# Mutating a minibinder against a Micromonosporaceae phosphoribosyltransferase domain

The target is a phosphoribosyltransferase domain-containing protein from Micromonosporaceae.

Target sequence: MSASWWTAFRDGLTDLVLPTDCAGCGAERVPLRIGVCPACVVALEGLTPFHTAPSPRPAGLPPLVAMGPYAGPLRGALLAYKERGHHRLAPPMGALLAVAVAELTAAASDQPVTLVPVPSTPSAARARHGDHMMRLAGHAVRRLRATGRHAELVQPLRAGRRPDSASLDTTERVTAAESSLRVRAAGISVYRHRPMMRGTLVVVDDIVTTGATLAAVTRRLREADMQVAGVAVLAATRLRRSARERRRTPLPGSQVNDSLSRTRDDGRASAG

Starting minibinder: SRGPLRELMYKEYKGMGQEEIDRLLGDHATPEQLREFRRILRESKDPDEYLRRVAAWHARVLRERAQ

The predicted pose of the binder on its target:
């Protein structure tokens, strides 16, 4: 393979995949090999993953860790990745997702971990030029392996069309999302015939809003005898402090359902 | 507590030849700014030092563009 084709191909990809502006903050004319500027790398790595839950919490939602709020450089990078086709952001975003997985599973760090990405609908995958959560989860697995963890990826579910859920309460949203999920026989077969996949099972998604999709995915997996230990996401909207944090500094009676799920801003997550 | 993003960023630049780096960054910086960037890359011994110095360099570049 000639060096000239690789140089020309990479230069073209650099112009198309590494735009002149930072995905995190919009800074122009900066060196962007991973899609974000050095200041946004500092900001993103300054995030501390945290346990959280939507309010109200959907029934059956397992423990959840987010890397950060859906704001600032994290929001900008997520929008560029999932909505503007900046697929070169998958390695850095996947690496951040792996940090959330490691935090979630810290008490079981000696066990294998298996990631289950929330499935994309076929139409969403076409609109995004591929399955954005599969890419993200793949890079998270690569990062986990690079840090010495046994990590695998499985896709036991597929998503069909989901009814508009904007007017539904929490329980109704979970039921609607669950009805759109189907078991993929090949994915279940892979899970059952590979003993390494019987360690800690973690559902992964990019953004949590109401948690309805995550609860639905968890329920469908449990019905297939796949027990979910937890959920890891990059971003949480409308943050609620965990029960542990609330005991330190109680919030005055705030119980607000996150209506951002009505905007479907989280892409694939809204399909569940 | 090393950051995976700074590791990716450092690895990408350390793995390239100097001529390739100059070609990629030549549209983003003055010759003086490029000389400083190349010094940072040459002198930095790990991703933590690299990120700190390149973030400061980037902030200076942005301030100089705004003038």
């Amino acid at each position: 393979m000639s060096a000239s084709w690789w140089t020309a191909f990479r230069d073209g990809l650099t112009d198309l995949v590494l735009p002149t502006d930072c995905a995190g903050c919009g800074a122009e004319r900066v060196p962007l090999r991973i899609g974000v500027c050095p200041a946004c790398v500092v900001a993103l790595e300054g995030l501390t993953p945290f346990h959280t839950a939507p309010s109200p919490r959907p029934a059956g939602l397992p423990p959840l860790v987010a890397m950060g709020p859906y704001a600032g450089p994290l929001r900008g990078a997520l929008l560029a990745y999932k909505e503007r086709g900046h697929h070169r952001l998958a390695p850095p975003m996947g690496a951040l997702l792996a940090v959330a997985v490691a935090e979630l599973t810290a008490a079981a760090s000696d066990q294998p971990v298996t990631l289950v990405p929330v499935p994309s609908t076929p139409s969403a995958a076409r609109a995004r030029h591929g399955d954005h959560m599969m890419r993200l989860a793949g890079h998270a697995v690569r990062r986990l392996r690079a840090t010495g963890r046994h990590a695998e990826l499985v896709q036991p579910l597929r998503a069909g069309r989901r009814p508009d859920s904007a007017s539904l309460d929490t329980t109704e949203r979970v039921t609607a999302a669950e009805s759109s999920l189907r078991v993929r026989a090949a994915g279940i077969s892979v899970y059952r015939h590979r003993p390494m996949m019987r360690g800690t099972l973690v559902v992964v998604d990019d953004i949590v809003t109401t948690g309805a999709t995550l609860a639905a995915v968890t329920r469908r997996l449990r019905e297939a005898d796949m027990q979910v230990a937890g959920v890891a996401v990059l971003a949480a909207t409308r943050l609620r402090r965990s029960a542990r944090e609330r005991r330190r500094t109680p919030l005055p009676g705030s119980q607000v359902n996150d209506s951002l799920s009505r905007t479907r801003d989280d892409g694939r997550a809204s399909a569940g | 507590s090393r950051g995976p993003l700074r590791e990716l960023m450092y690895k990408e630049y350390k793995g390239m030849g100097q001529e390739e780096i100059d070609r990629l960054l030549g549209d983003h910086a003055t010759p003086e700014q490029l000389r400083e960037f190349r010094r940072i890359l040459r002198e930095s011994k790990d991703p933590d030092e690299y990120l700190r110095r390149v973030a400061a360099w980037h902030a200076r570049v942005l301030r100089e563009r705004a003038q």

Every structure and every effect on binding described here is a computer prediction, not a measurement.

## Round 1: His58Arg

With His58Arg, predicted affinity falls sharply. In the starting design, His58 on the binder's fourth helix rests against the target's Val30 and Pro38. The arginine version cannot be placed on the target with confidence. A compact ring probably suits this nonpolar spot better than a long, charged chain.

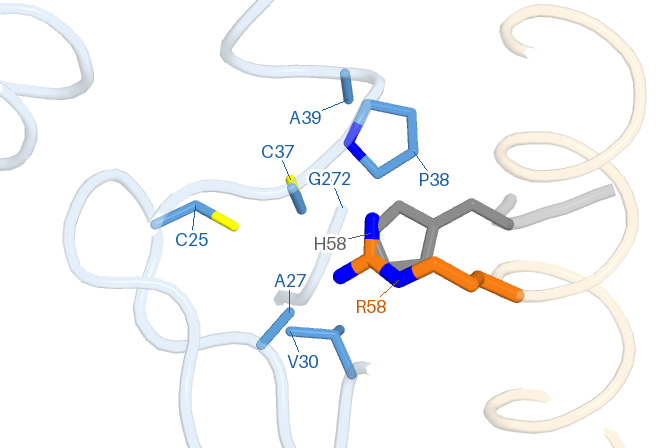
His58Arg, with the old side chain in gray, the new one in orange and target residues, including Val30, Cys37 and Pro38, in blue. Only one of the repeated predictions is pictured each time, with dashes for its possible hydrogen bonds; the text follows the consensus of the predictions, so the two can differ.

## Round 2: Leu8Trp, His28Asn and Ala29Leu

Together, Leu8Trp, His28Asn and Ala29Leu rank about level with the incumbent, which is still the starting design. In the first helix, Trp8 keeps leucine's contacts with target Pro91 and Pro92 and adds Ile34. In the second, Asn28 only grazes target Arg29, which histidine lay against, while the loop residue Leu29 brushes target Val30.

Elsewhere, binder Glu12 gains a salt bridge to target Arg88, and binder Pro4 loses target Val99. Gains and losses may cancel, and none of the mutations is kept.

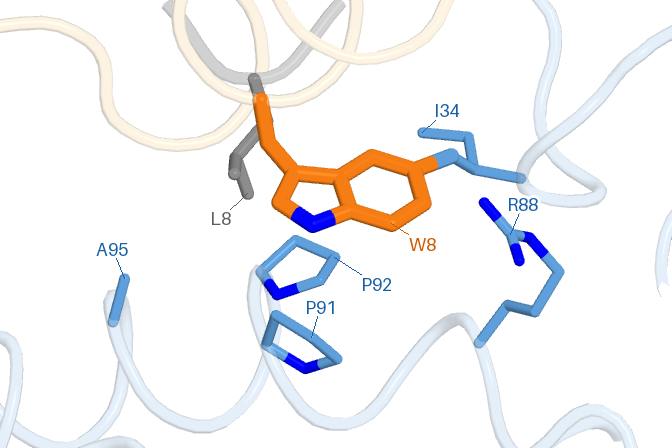
Leu8Trp beside target Ile34, Pro91 and Pro92.

## Round 3: Leu51Ile

Leu51Ile leaves predicted affinity essentially unchanged. Leu51, in the fourth helix, covers a hydrophobic patch formed by the target's Pro38, Val41 and Val42. Isoleucine holds Pro38 and Val41 but loses Val42, and binder Pro4 and Met16 slip off target Val99 and Arg33, respectively. An aliphatic side chain of the same size seems to be enough here, but leucine stays.

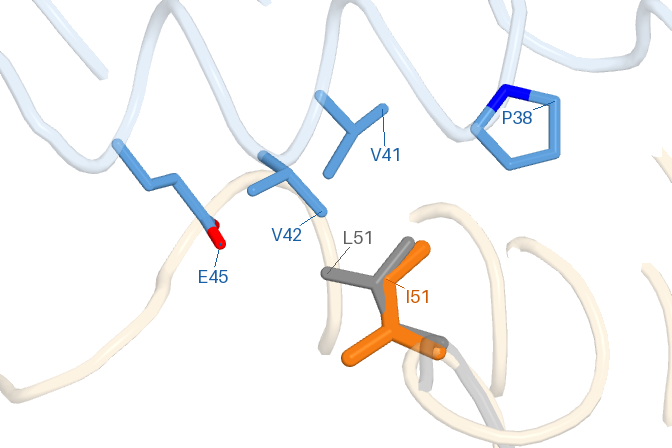
Leu51Ile at target Pro38, Val41 and Val42.

## Round 4: Arg6Trp

The Arg6Trp variant is predicted to bind more weakly. Arg6, in the first helix, lies against target Glu45 and engages it through both a salt bridge and a backbone hydrogen bond. With tryptophan, no reliable binding arrangement emerges. The indole has no positive charge to pair with the glutamate, a likely reason for the loss.

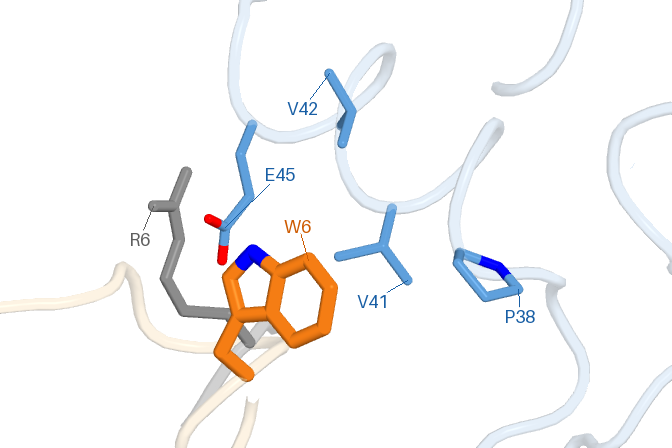
Arg6Trp near target Val41, Val42 and Glu45.

## Round 5: Pro4Gly, Arg6His and Leu24His

Combining Pro4Gly, Arg6His and Leu24His brings a large predicted loss, and the binder's position becomes uncertain. In the incumbent, Pro4 sits against target Ala95, Val99 and Arg143, Arg6 pairs with target Glu45, and Leu24 in the second helix leans on target Arg33. Glycine gives up proline's ring and rigidity, while histidine is mostly uncharged and more polar than leucine. Any of these changes could contribute.

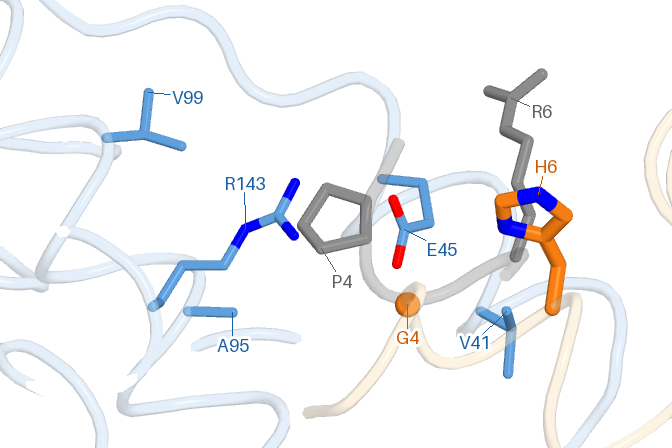
Arg6His and Pro4Gly with target Glu45, Ala95, Val99 and Arg143.

## Round 6: Leu51Lys, Leu62Ile and Arg65His

The design carrying Leu51Lys, Leu62Ile and Arg65His ranks far lower, with no dependable docking. All three sit in the fourth helix. Lysine brings a charge to the hydrophobic patch that Leu51 covered, and histidine replaces an arginine that hydrogen-bonded to the backbone of target Arg29. Leu62 hardly reached target Glu28, so the other two are likelier culprits, though this round cannot separate them.

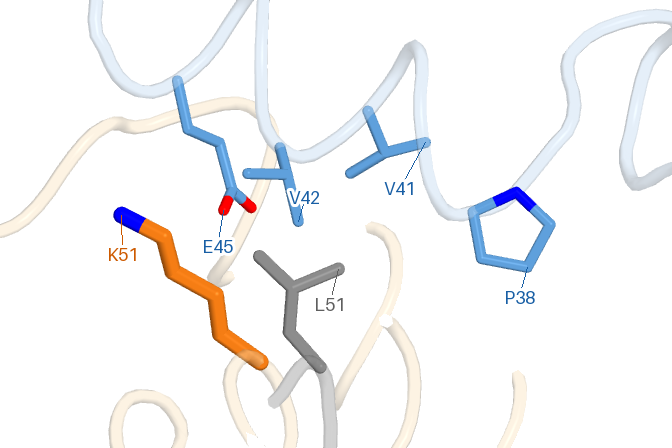
Leu51Lys facing target Pro38, Val41 and Val42.

## Round 7: Pro4Arg, Arg6Tyr and Glu20Asp

Pro4Arg, Arg6Tyr and Glu20Asp yield a design that is far inferior by the score and has no trustworthy placement. Arg4 would put a positive charge near target Arg143, where proline fitted, and Tyr6 cannot form a salt bridge with target Glu45. Glu20, in the second helix, had no lasting target contact. Suspicion falls on the first-helix pair, without singling out either.

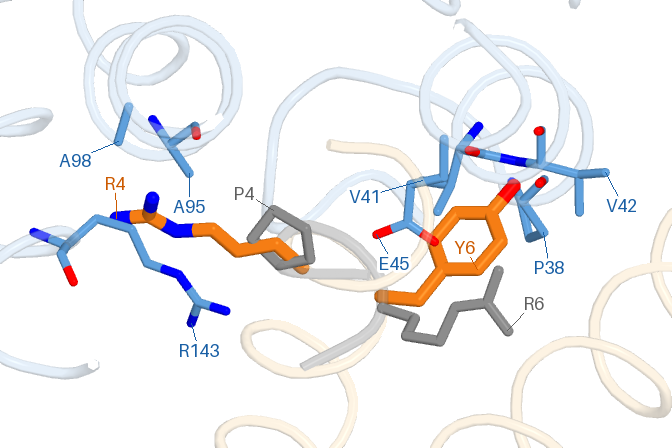
Arg6Tyr and Pro4Arg, laid onto the earlier design's pose, with target Glu45, Ala95 and Arg143.

## Round 8: Leu51Trp

Predicted affinity drops steeply with Leu51Trp. Leucine's fit against target Pro38, Val41 and Val42 gives way to a complex that cannot be modelled with confidence. Since isoleucine was tolerated, size and shape appear to matter as well as hydrophobicity, and the indole is probably too bulky.

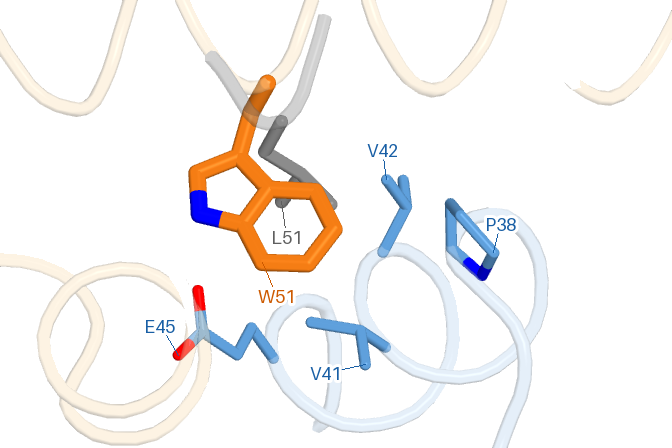
Leu51Trp beside target Pro38, Val41 and Val42.

## Round 9: Glu12Arg

Glu12Arg delivers a large predicted gain and becomes the incumbent. Glu12, in the first helix, lay along target Arg33 and formed a salt bridge with it. Arginine gives up the bridge but stays against Arg33 and extends to target Ile34, while binder Tyr13 picks up target Pro31.

The broader packing on this target loop may help. Still, charge alone would suggest the opposite result, and the contacts do not fully explain a gain this large.

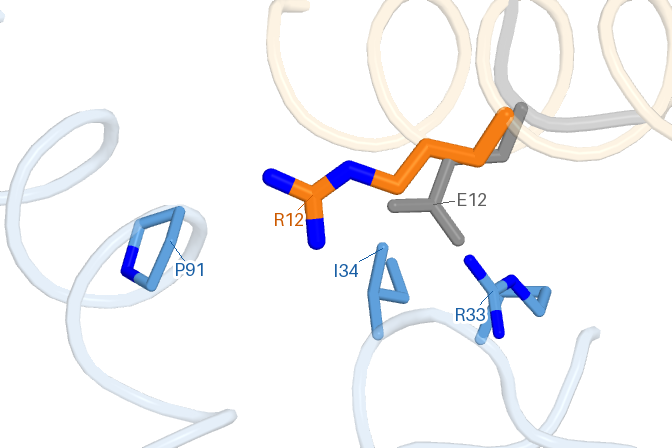
Glu12Arg next to target Arg33 and Ile34.

## Round 10: Arg12Glu, Ala29Leu and Ala55Val

With Arg12Glu, Ala29Leu and Ala55Val, the binder is predicted to bind more tightly, and all three are carried forward. Position 12 returns to glutamate, regaining the salt bridge with target Arg33 and releasing Ile34. Leu29, like the alanine before it, makes no consistent target contact. In the fourth helix, Val55 settles against target Pro38, which alanine only skimmed.

This design differs from the start only by Leu29 and Val55, so that pair accounts for its lead over the start. Valine's added nonpolar contact is the more obvious explanation, but it is not tested alone. Arginine at position 12 is evidently not required.

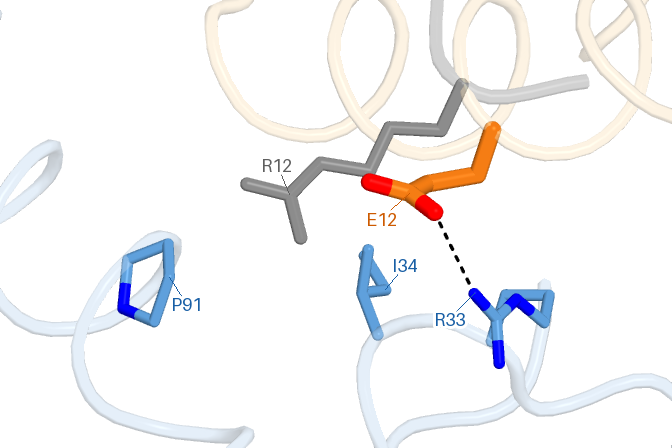
Arg12Glu next to target Arg33 and Ile34.

## Round 11: Val55His

Val55His makes no appreciable difference to the ranking, so valine remains. Histidine keeps target Pro38 and also reaches Ala39 and Val42, while binder Leu24 loses target Arg33. The position seems to have room for a larger side chain, but touching more of the target does not automatically raise predicted affinity.

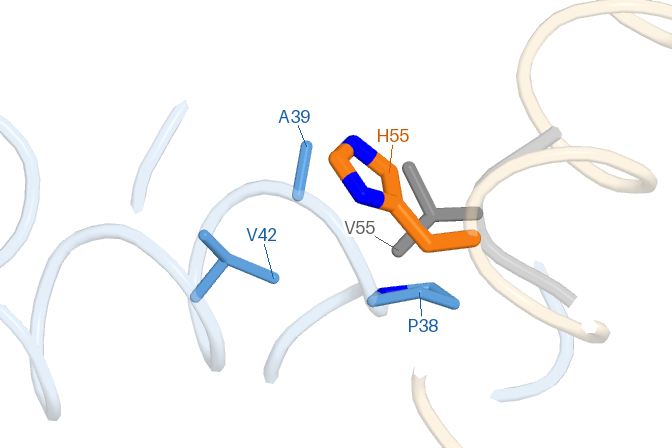
Val55His against target Pro38, Ala39 and Val42.

## Round 12: Arg65Glu

Arg65Glu ranks lower than the incumbent. Near the end of the fourth helix, Arg65 lies against target Arg29 and hydrogen-bonds to the backbone of target Glu28 and Arg29. Glutamate might seem a natural partner for Arg29, but it keeps only the packing and forms no salt bridge. Its carboxylate cannot donate hydrogen bonds to backbone carbonyls, which probably explains the loss.

New hydrogen bonds from binder Ser1, His28 and His58 do not make up the difference. His58 also leaves target Pro38, and binder Leu24 leaves target Arg33.

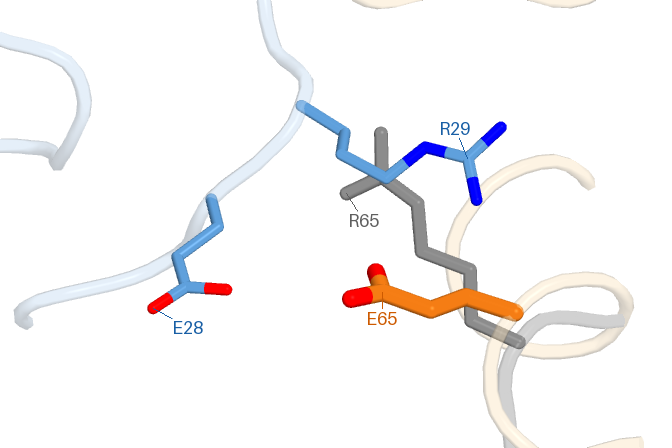
Arg65Glu beside target Glu28 and Arg29.

## Round 13: Leu51Tyr

Leu51Tyr causes a large predicted loss. Where leucine nestled against target Pro38, Val41 and Val42, tyrosine leaves the binder without a convincing position. The result echoes tryptophan and strengthens the inference that this patch has little room for a large aromatic ring.

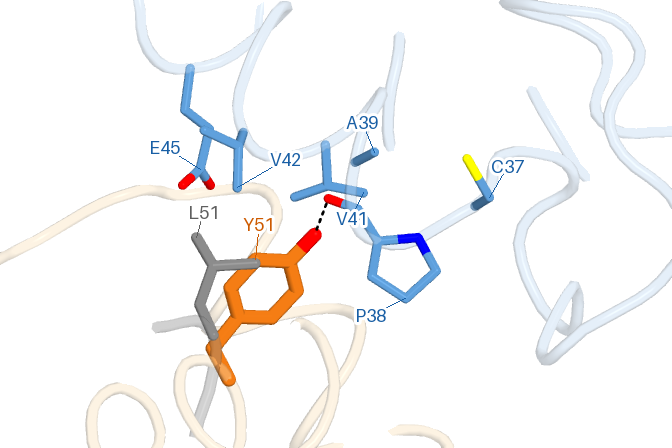
Leu51Tyr at target Pro38, Val41 and Val42.

## Round 14: Arg65Gln

The Arg65Gln design is inferior by the score. Like glutamate, glutamine stays against target Arg29 but loses the hydrogen bonds to the backbone of target Glu28 and Arg29. Binder Met16 and Leu24 also let go of target Arg33. Glutamine is neutral and can donate hydrogen bonds, so arginine's reach and guanidinium group are probably what this site prefers.

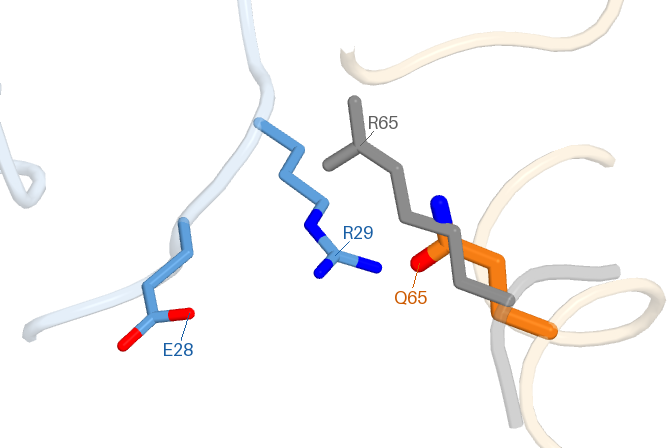
Arg65Gln beside target Glu28 and Arg29.

## Round 15: Tyr50Phe

Predicted affinity rises with Tyr50Phe, making this the new incumbent. Neither ring at this fourth-helix position touches the target consistently, and the only interface changes are losses, as binder Met16 and Leu24 come off target Arg33. The contacts do not explain the gain. Removing the hydroxyl might improve the binder's internal packing, but that is conjecture.

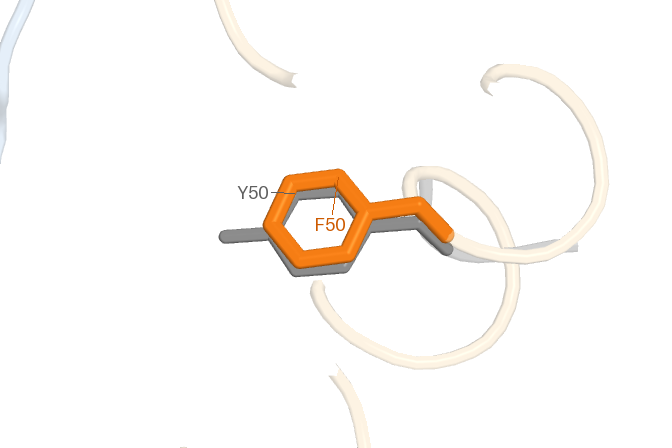
Tyr50Phe, with no target residue near enough to be drawn.

## Round 16: Pro4Ser

With Pro4Ser, the binder is predicted to bind much more weakly. The incumbent's proline presses against target Ala95 and Arg143, whereas serine makes only glancing contact with these and with target Glu45. Proline probably supplies both a nonpolar surface and a rigid start to the first helix. Serine and glycine offer neither, and arginine adds charge and flexibility, which fits rounds 5 and 7 too.

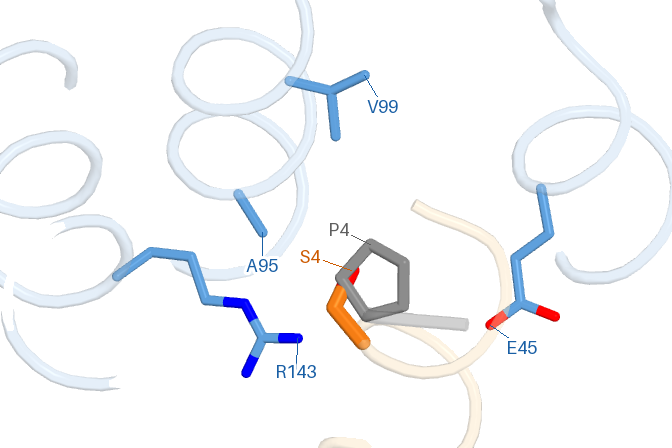
Pro4Ser near target Glu45, Ala95 and Arg143.

## Round 17: Tyr13Val

Tyr13Val ranks far below the incumbent. Tyr13, in the first helix, rests on target Arg33 and hydrogen-bonds to the backbone of target Pro31 and Arg33. Valine, short and without a hydroxyl, scarcely reaches Pro31.

The interface shifts as well. Binder Met9 meets target Pro38 and Val41, and binder Glu20 forms a salt bridge with target Arg33, while binder Leu8 and His28 lose target Pro91 and Thr20, respectively. Tyrosine probably anchors the binder on this loop in a way the new contacts cannot replace.

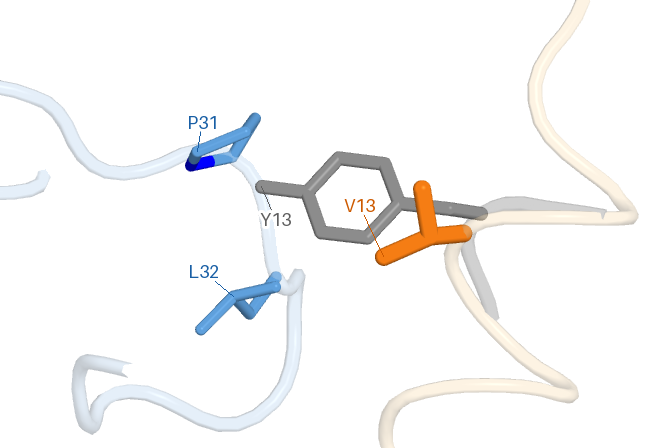
Tyr13Val, with the old binder laid onto the new pose, near target Pro31 and Leu32.

## The final design

The best design overall comes from round 15 and differs from the start by Ala29Leu, Tyr50Phe and Ala55Val. It ranks far higher than the start, and its interface is predicted with confidence.

Final sequence: SRGPLRELMYKEYKGMGQEEIDRLLGDHLTPEQLREFRRILRESKDPDEFLRRVVAWHARVLRERAQ

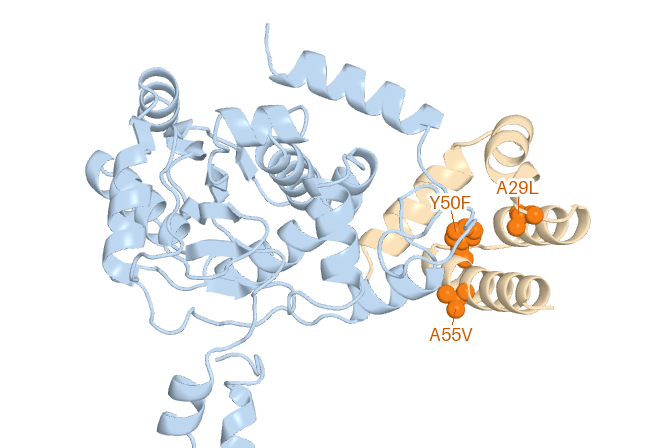
The final complex, with the target in pale blue, the binder in pale orange and side chains that differ from the start as orange spheres.

## What this target wants from a binder

On the first helix, the predictions favor a rigid proline at position 4 against target Ala95 and Arg143, arginine at 6 for target Glu45, and tyrosine at 13 to hydrogen-bond with the target loop around Pro31 and Arg33. Position 12 can be glutamate or arginine, depending on context. Binder Leu5 and Leu8 supply nonpolar packing around target Pro92, and binder Glu7 pairs with target Arg143, though none of these is tested alone.

On the fourth helix, they favor leucine or isoleucine at 51, valine or histidine at 55 and histidine at 58, all gathered around target Pro38. Arginine is preferred at 65 for its bonds to the target backbone, despite the like charge of target Arg29. Phenylalanine at 50 is favored for reasons the interface does not reveal.

The predictions argue against large aromatics at 51, arginine at 58, and giving up the binder's Pro4, Arg6, Tyr13 or Arg65. Around the target's Glu28–Ile34 loop, they appear to reward packing and backbone hydrogen bonds more reliably than simple charge matching.